Side-chain substitutions in a minibinder against a poly A polymerase head domain-containing protein

The target, a poly A polymerase head domain-containing protein: MKIDLSKLNYSFKKKPVLVGGGAMEYYGLRKSGKDIDFVAHDDDVFELIKLYPHRVKDLFGDLGVCPHIFEIWRTICYFDYSYYKENAIEKDDYYIISLEKLLVMKALAMKKAKYLKDVHLITEHILSNQGLKYEEQRRLNKRILSQIENIVYIEKTD

The starting binder, 73 residues long: MRRDRYRREIFVRALVNLSYYFGKEQLVTLIQLIFRVDDEEAAAELADAVFAYKKNPDEEYLLERFDRFVRRI

Folding the sequences together gives this model.
């Protein structure tokens, strides 16, 4: 999946963070709908507002600019760019929200059946991945700990 | 500071929402994942607070238990 930002006629100063249905599709959980949702840094959102002053939205205190199929939010649920960028997956032209933050976003909206379905899709993905075998988990732990000096890993056998 | 308060309220609301569709064991796992913590006991204590809130709604209680969870991790 690759999202083309060229229709905005705008070059982002800081890569926006893909959220919503686009992020669901990135993780292979479902196809995205028509709208493509991003959270962007204030510097970019305010420039986009100057370019598209007739496409500004205020959704219960979350400010965004929504040209074409894009919805570019300054905040979603009052979390801003720095929150959504943290632990995000970096791609060439944008970040992808981390899966745990996508889950929180959908959990807040799950009174709507569509978003309750999204919560189930995300949690099934997460919980099935948590089924890593003991051996694989131990190997991961050893790899992580190898980056910390003077750690003695003591394995209890049998 | 004002942003930190909103974040607390948002997280506890998300956990309460999740608790209507997931049992305690699943909620503990989701808490550990959401906050990237290995401390299962801390996550279980927060999960217990979420289920107690559902029976006897007390926002100050739940927020205090969330704050305790954050300080522990």

The target's site is mostly helical and rich in nonpolar side chains, including Leu103, Val104, Ala107, Leu108, Met110, Leu116, Ile126 and Leu127, with polar ones such as Glu100, His120, Thr123 and Gln137 among them. Its loops contribute Cys77, Tyr78, Phe79, Asn87, Ile151 and Val152. Every target residue named here is numbered 77 or higher, so lower numbers belong to the binder.

Nothing here is measured in a laboratory: both the structures and the effects of substitutions are computed predictions. Each round is compared with the parent sequence, the best design up to that point.

What does N17S+L30I, with one substitution in each of the binder's first two helices, do to the starting design? The modelled interaction gets weaker, and the start remains the parent sequence. Serine shortens a polar side chain, while isoleucine moves a branch closer to the backbone. Neither design can be placed reliably on the target, so contacts cannot explain the result or divide the blame.

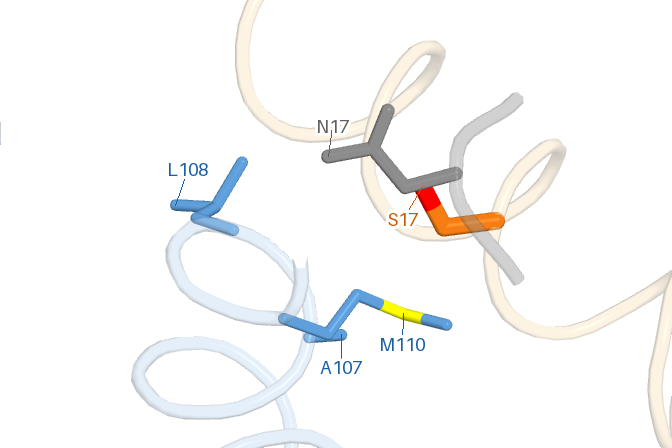
N17S near target Ala107, Leu108 and Met110, with the old side chain in gray, the new one in orange and target residues in blue. The close-ups each come from a single predicted structure, whose polar contacts are dashed; some don't hold up in repeat predictions, and the text doesn't count them.

How does the binder fare with I10L+Y21L, both in helix 1? The modelled interaction gets stronger, and this variant becomes the parent sequence. The binder now has a well-defined position, with Leu10 against target Cys77, Phe79 and Leu108, and Leu21 against Met110, Leu116 and His120. Both patches are largely nonpolar and plausibly suit leucine, but this round alone cannot tell which substitution helps.

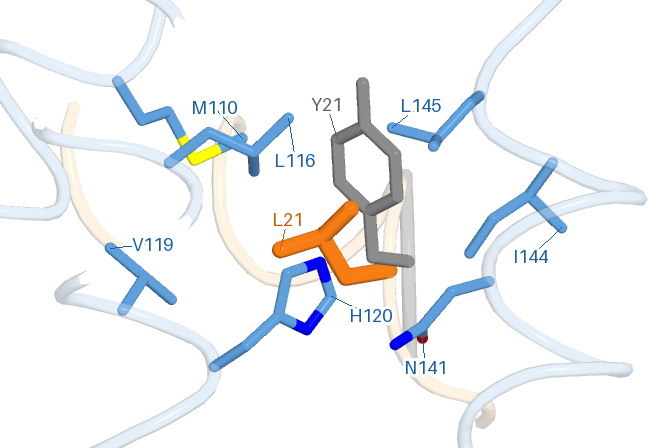
Y21L near target Met110, Leu116, Val119 and His120, with the old binder laid onto the new pose.

What follows from R36Y, in the loop after helix 2? It weakens the modelled interaction, so arginine stays. Arg36 rests against target Asn87 and forms a salt bridge with Glu100. Tyrosine touches and hydrogen-bonds to both, but carries no charge. The likely lesson is that neutral hydrogen bonds do not make up for a positive partner beside this glutamate.

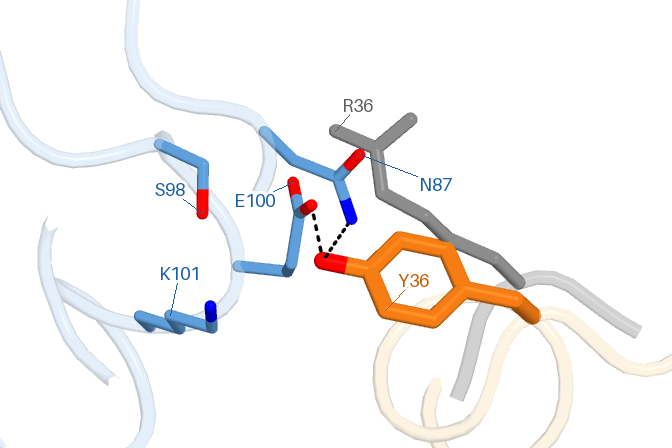
R36Y with target Asn87, Ser98, Glu100 and Lys101.

Does L10F in helix 1 make a difference? The modelled interaction stays about the same, and the parent sequence keeps Leu10. Leucine meets target Cys77, Phe79 and Leu108, whereas phenylalanine meets Cys77, Tyr78 and Leu108. The patch seems to have room for a ring, but trading one aromatic neighbor for another brings no evident benefit.

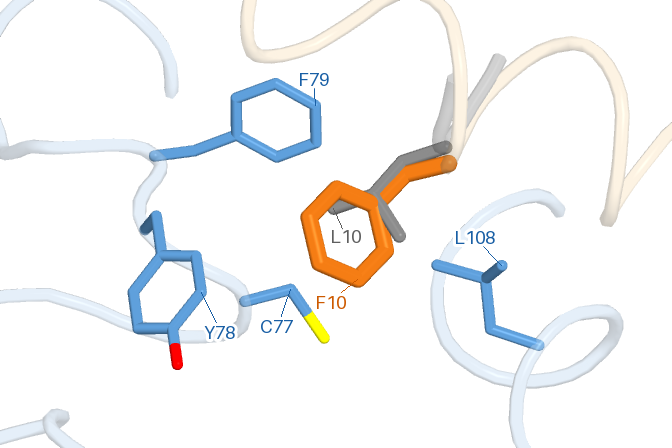
L10F beside target Cys77, Tyr78, Phe79 and Leu108.

What happens when helix 1 takes L18M+Y20W? The modelled interaction becomes much weaker, and both substitutions are dropped. In the parent sequence, Leu18 lies against target Ala107, while Tyr20 has no consistent partner. The variant has no dependable placement on the target. A more flexible methionine or a bulkier tryptophan could disturb the fit, but their effects cannot be separated.

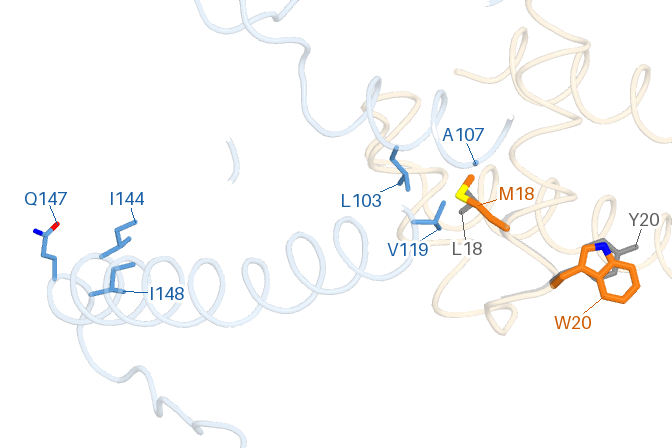
L18M+Y20W near target Leu103, Ala107, Val119, Ile144 and Ile148.

How does the design respond to A14G in helix 1? The result is a far weaker modelled interaction, so Ala14 is retained. Alanine sits against target Leu108, and with glycine the prediction no longer settles on a binding position. Glycine removes the methyl group and also makes a helix less stable, so lost packing and a looser backbone may both contribute.

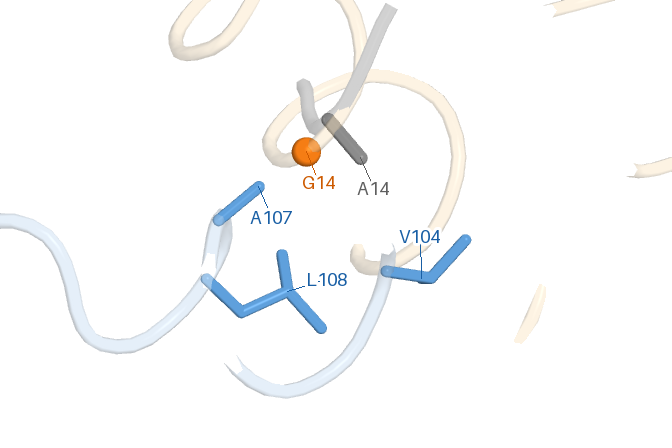
A14G with target Val104, Ala107 and Leu108.

What comes of L10I, which restores the starting residue? The modelled interaction strengthens, and Ile10 enters the parent sequence. Isoleucine keeps leucine's contacts with target Phe79 and Leu108 but loses Cys77 here, so the contacts alone do not explain the gain. Its branching may simply fit better than leucine or phenylalanine does. The parent sequence now differs from the start only by Y21L, which isolates that substitution as the helpful half of the earlier pair.

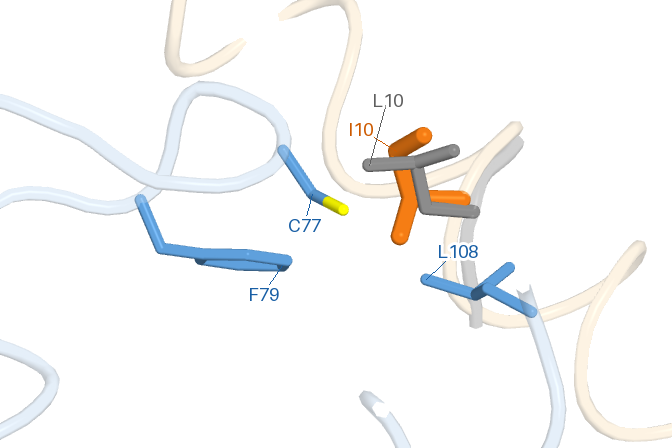
L10I beside target Cys77, Phe79 and Leu108.

What is the effect of L33V in helix 2? It makes the modelled interaction stronger and is carried forward. Leu33 touches target Glu100 and Ile126, while the shorter valine touches only Ile126, and neighboring binder Ile34 now reaches Leu103. A smaller side chain may let helix 2 settle more comfortably, while also withdrawing a nonpolar group from the charged glutamate.

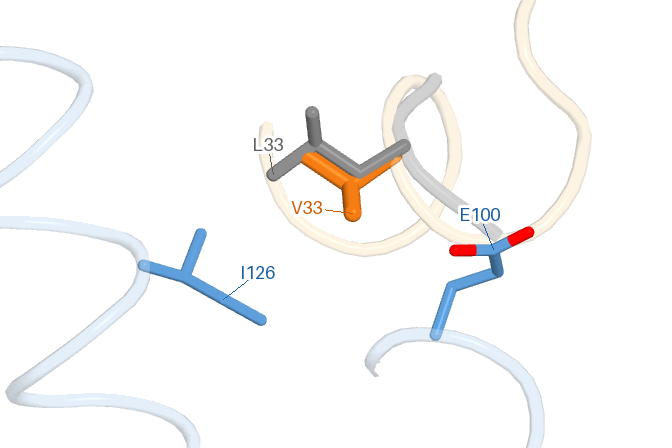
L33V with target Glu100 and Ile126.

Where does N17F in helix 1 leave the design? With a much weaker modelled interaction, so the parent sequence stands. Asn17 hydrogen-bonds to the backbone of target Ala107 and lies against Met110. With phenylalanine, the binder's placement becomes uncertain. The ring cannot supply that hydrogen bond and may be too large for the space. Even among nonpolar side chains, an exposed backbone group can call for a polar partner.

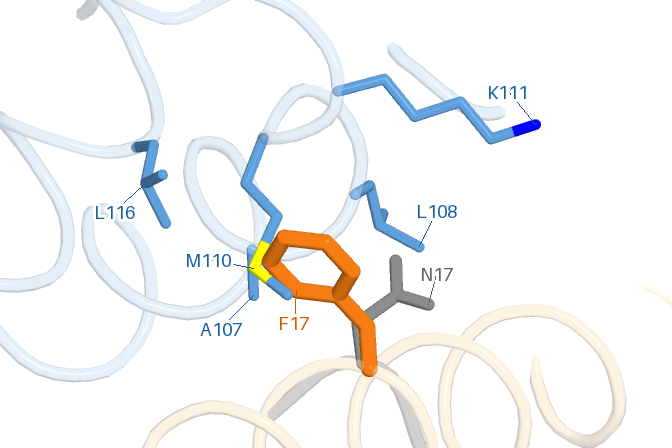
N17F near target Ala107, Leu108, Met110 and Lys111, with the variant laid onto the earlier design's pose.

And what about R13F, one turn earlier in the same helix? This gives a stronger modelled interaction and a new parent sequence. Arg13 leans on target Leu108, whereas Phe13 meets Val152, a nonpolar loop residue that probably suits a ring. Elsewhere, binder Arg7 gains a hydrogen bond to the backbone of Tyr78, Leu21 reaches Asn141 and Leu30 reaches Leu127, while Phe11 leaves Val104. The benefit may therefore include a small adjustment across the interface.

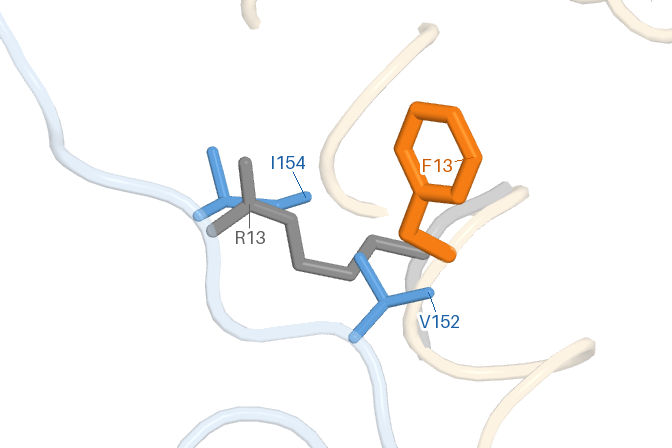
R13F beside target Val152 and Ile154, with the old binder laid onto the new pose.

How does A14V in helix 1 turn out? The modelled interaction weakens sharply, and alanine stays. Valine adds target Val104 and Ala107 to alanine's contact with Leu108. Meanwhile, binder Arg7 exchanges its hydrogen bond to Tyr78 for a salt bridge with Asp80, Phe11 regains Val104, and Leu21 loses Asn141. The extra bulk probably wedges the helix out of its preferred position. Together with the glycine result, this suggests a space sized for a methyl group, where touching more residues does not mean fitting better.

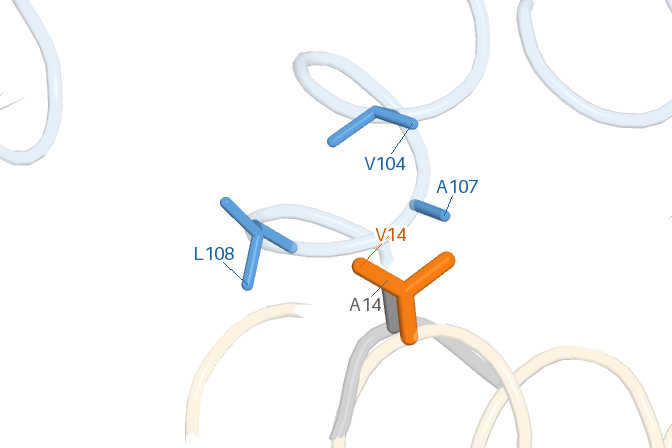
A14V with target Val104, Ala107 and Leu108.

What does Y6L+L21V, toward opposite ends of helix 1, bring? A far weaker modelled interaction, and neither substitution is kept. Leu6 still touches target Tyr78, as tyrosine does. Val21 retains Met110 and His120 but loses leucine's contacts with Leu116, Val119 and Asn141, including a backbone hydrogen bond to Asn141. Binder Arg7 loses its bond to Tyr78, and Phe22 and Leu30 both leave Leu127, although Phe22 gains Val119. Valine seems too short for its pocket, but either substitution could contribute.

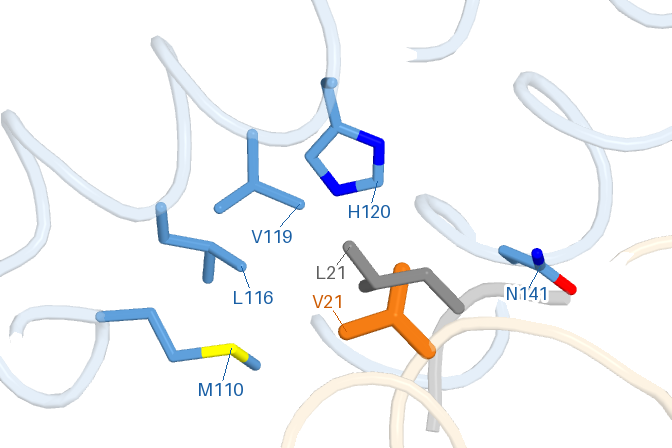
L21V among target Met110, Leu116, Val119, His120 and Asn141.

What happens with L30H in helix 2? The modelled interaction gets much weaker, leaving the parent sequence as it is. Leu30 nestles against target Thr123 and Leu127, while the histidine variant cannot be positioned with confidence. A polar, rigid ring is probably a poor replacement on this helical surface, where burying it could leave its nitrogens without hydrogen-bond partners.

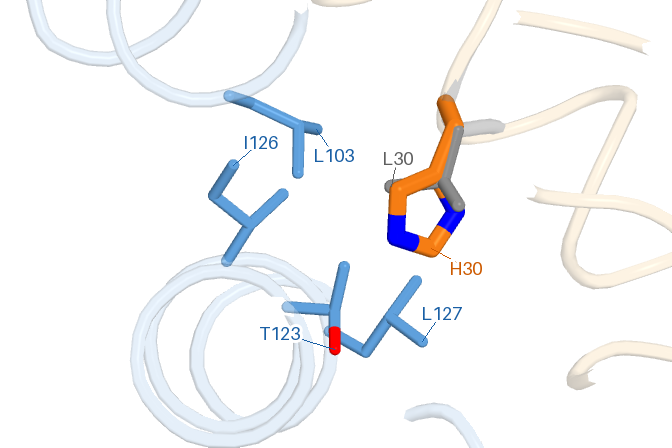
L30H near target Leu103, Thr123, Ile126 and Leu127, with the variant laid onto the earlier design's pose.

How does T29M, also in helix 2, compare? The modelled interaction is essentially unchanged, and Thr29 remains. Threonine touches target Leu127, Gln130 and Leu132, while methionine keeps only Leu127. Binder Tyr20 gains Ile148 as Phe22 loses Leu127. These shifts may offset one another, or the position may just be tolerant.

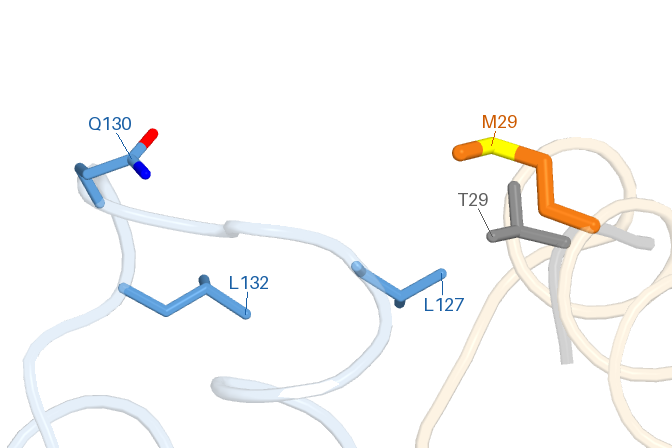
T29M beside target Leu127, Gln130 and Leu132.

What is the outcome of I10L+L21V in helix 1? The pair weakens the modelled interaction and is set aside. Leu10 touches the same target residues as Ile10 does in this parent sequence: Cys77, Phe79 and Leu108. Val21 again gives up Leu116, Val119 and Asn141, while binder Phe11 gains Val104 and Phe22 loses Leu127. The emptier pocket points to valine, but leucine has already proved less favorable than isoleucine at position 10, so both may count.

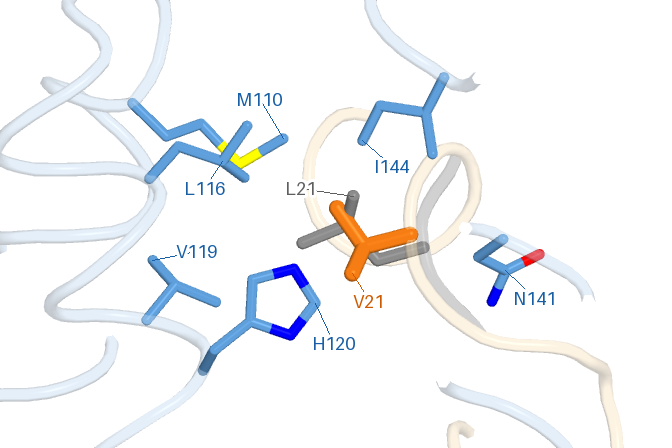
L21V with target Met110, Leu116, Val119, His120, Asn141 and Ile144.

What does A14G do now that the parent sequence carries Ile10, Phe13 and Val33? Once more the modelled interaction is far weaker, and alanine is kept. Ala14 still rests on target Leu108, and the glycine variant again lacks a reliable placement. Improvements elsewhere apparently cannot replace the packing or helix stability that this small residue provides.

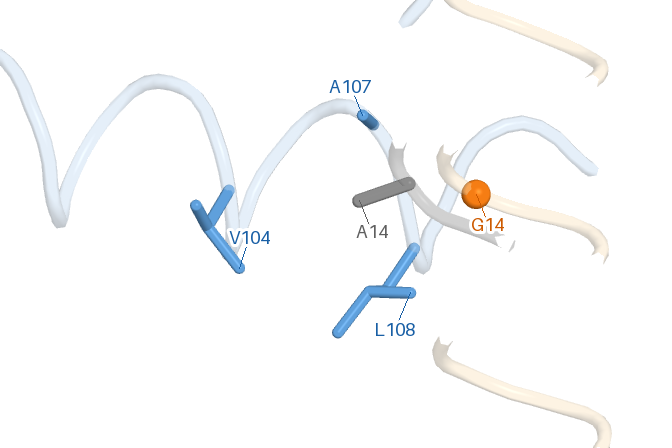
A14G near target Val104, Ala107 and Leu108.

How does F11L in helix 1 play out? The modelled interaction grows stronger, and Leu11 joins the parent sequence. Phe11 touches target Phe79 and Tyr83, while leucine touches only Phe79. Binder Arg7 now lies against Tyr78 and Leu18 reaches Leu103, though Leu21 loses Asn141. As at position 33, trimming a nonpolar side chain may allow others to seat better.

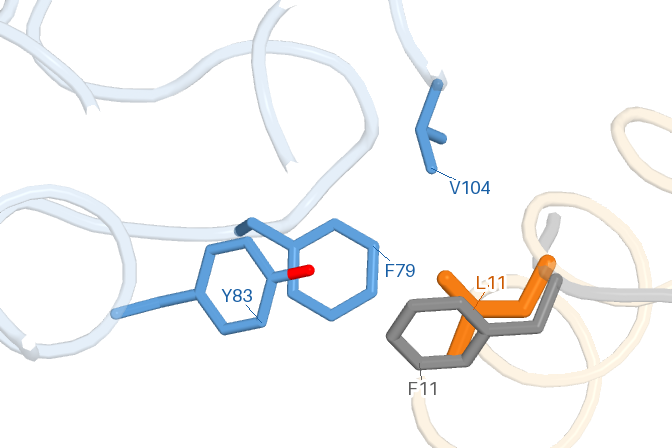
F11L beside target Phe79, Tyr83 and Val104.

What results from F22N, in the loop between helices 1 and 2? The modelled interaction becomes much weaker, so Phe22 stays. Its ring lies against target Thr123 and Gln137, whereas asparagine only grazes Thr123 and Leu127. Losses also appear along helix 1, between binder Arg7 and Tyr78, Phe13 and Val152, and Asn17 and Ile151. The large ring seems to brace the binder in a way that a small polar side chain cannot.

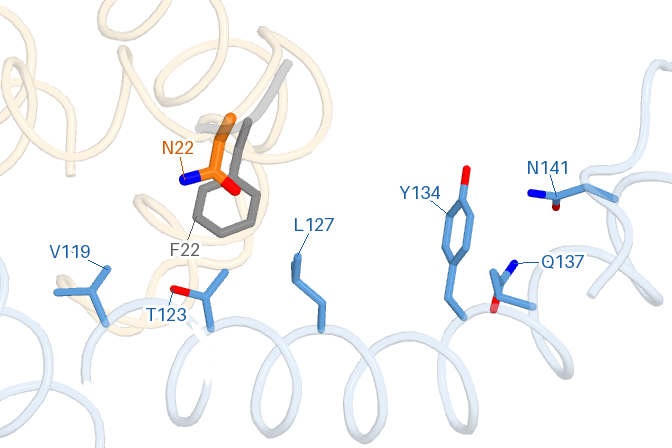
F22N among target Val119, Thr123, Leu127, Tyr134, Gln137 and Asn141.

The best design overall carries F11L+R13F+Y21L+L33V. Its modelled interaction is far stronger than that of the start, and its interface is predicted with confidence.

Its sequence: MRRDRYRREILVFALVNLSYLFGKEQLVTLIQVIFRVDDEEAAAELADAVFAYKKNPDEEYLLERFDRFVRRI

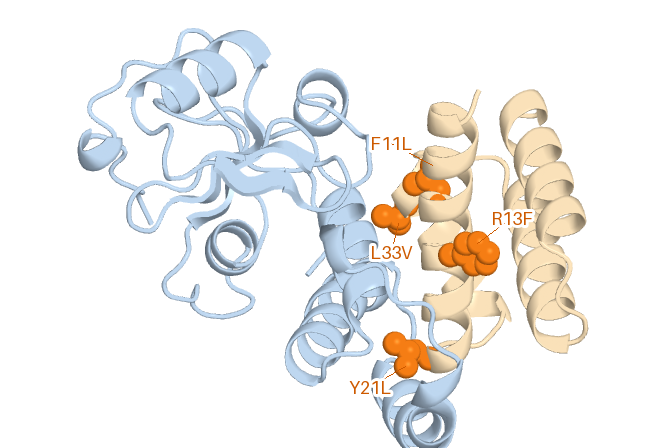
The whole final complex, with the target in pale blue, the binder in pale orange and the side chains that differ from the start as orange spheres.

Against this target, the predictions favor a largely nonpolar face on binder helix 1, with each side chain sized to its place. That means isoleucine at 10 and leucine at 11 against target Phe79, phenylalanine at 13 against Val152, alanine at 14 against Val104 and Leu108, and leucine at 21 among Met110, Leu116, Val119 and His120. Beyond that helix, they favor phenylalanine at 22 and leucine at 30 beside target Thr123, and a compact valine at 33 against Ile126.

They also favor keeping specific polar partners: Asn17 for the backbone of target Ala107 and Val152, and a positive Arg36 for Glu100. Arg7 bonds to the backbone of Tyr78, although no round varies it, and position 29 accepts threonine or methionine. The choices to avoid, by these predictions, are glycine or valine at 14, a bulky ring at 17, tyrosine at 21 or 36, and polar replacements at 22 or 30. Valine at 21 is also suspect, though it appears only alongside other substitutions.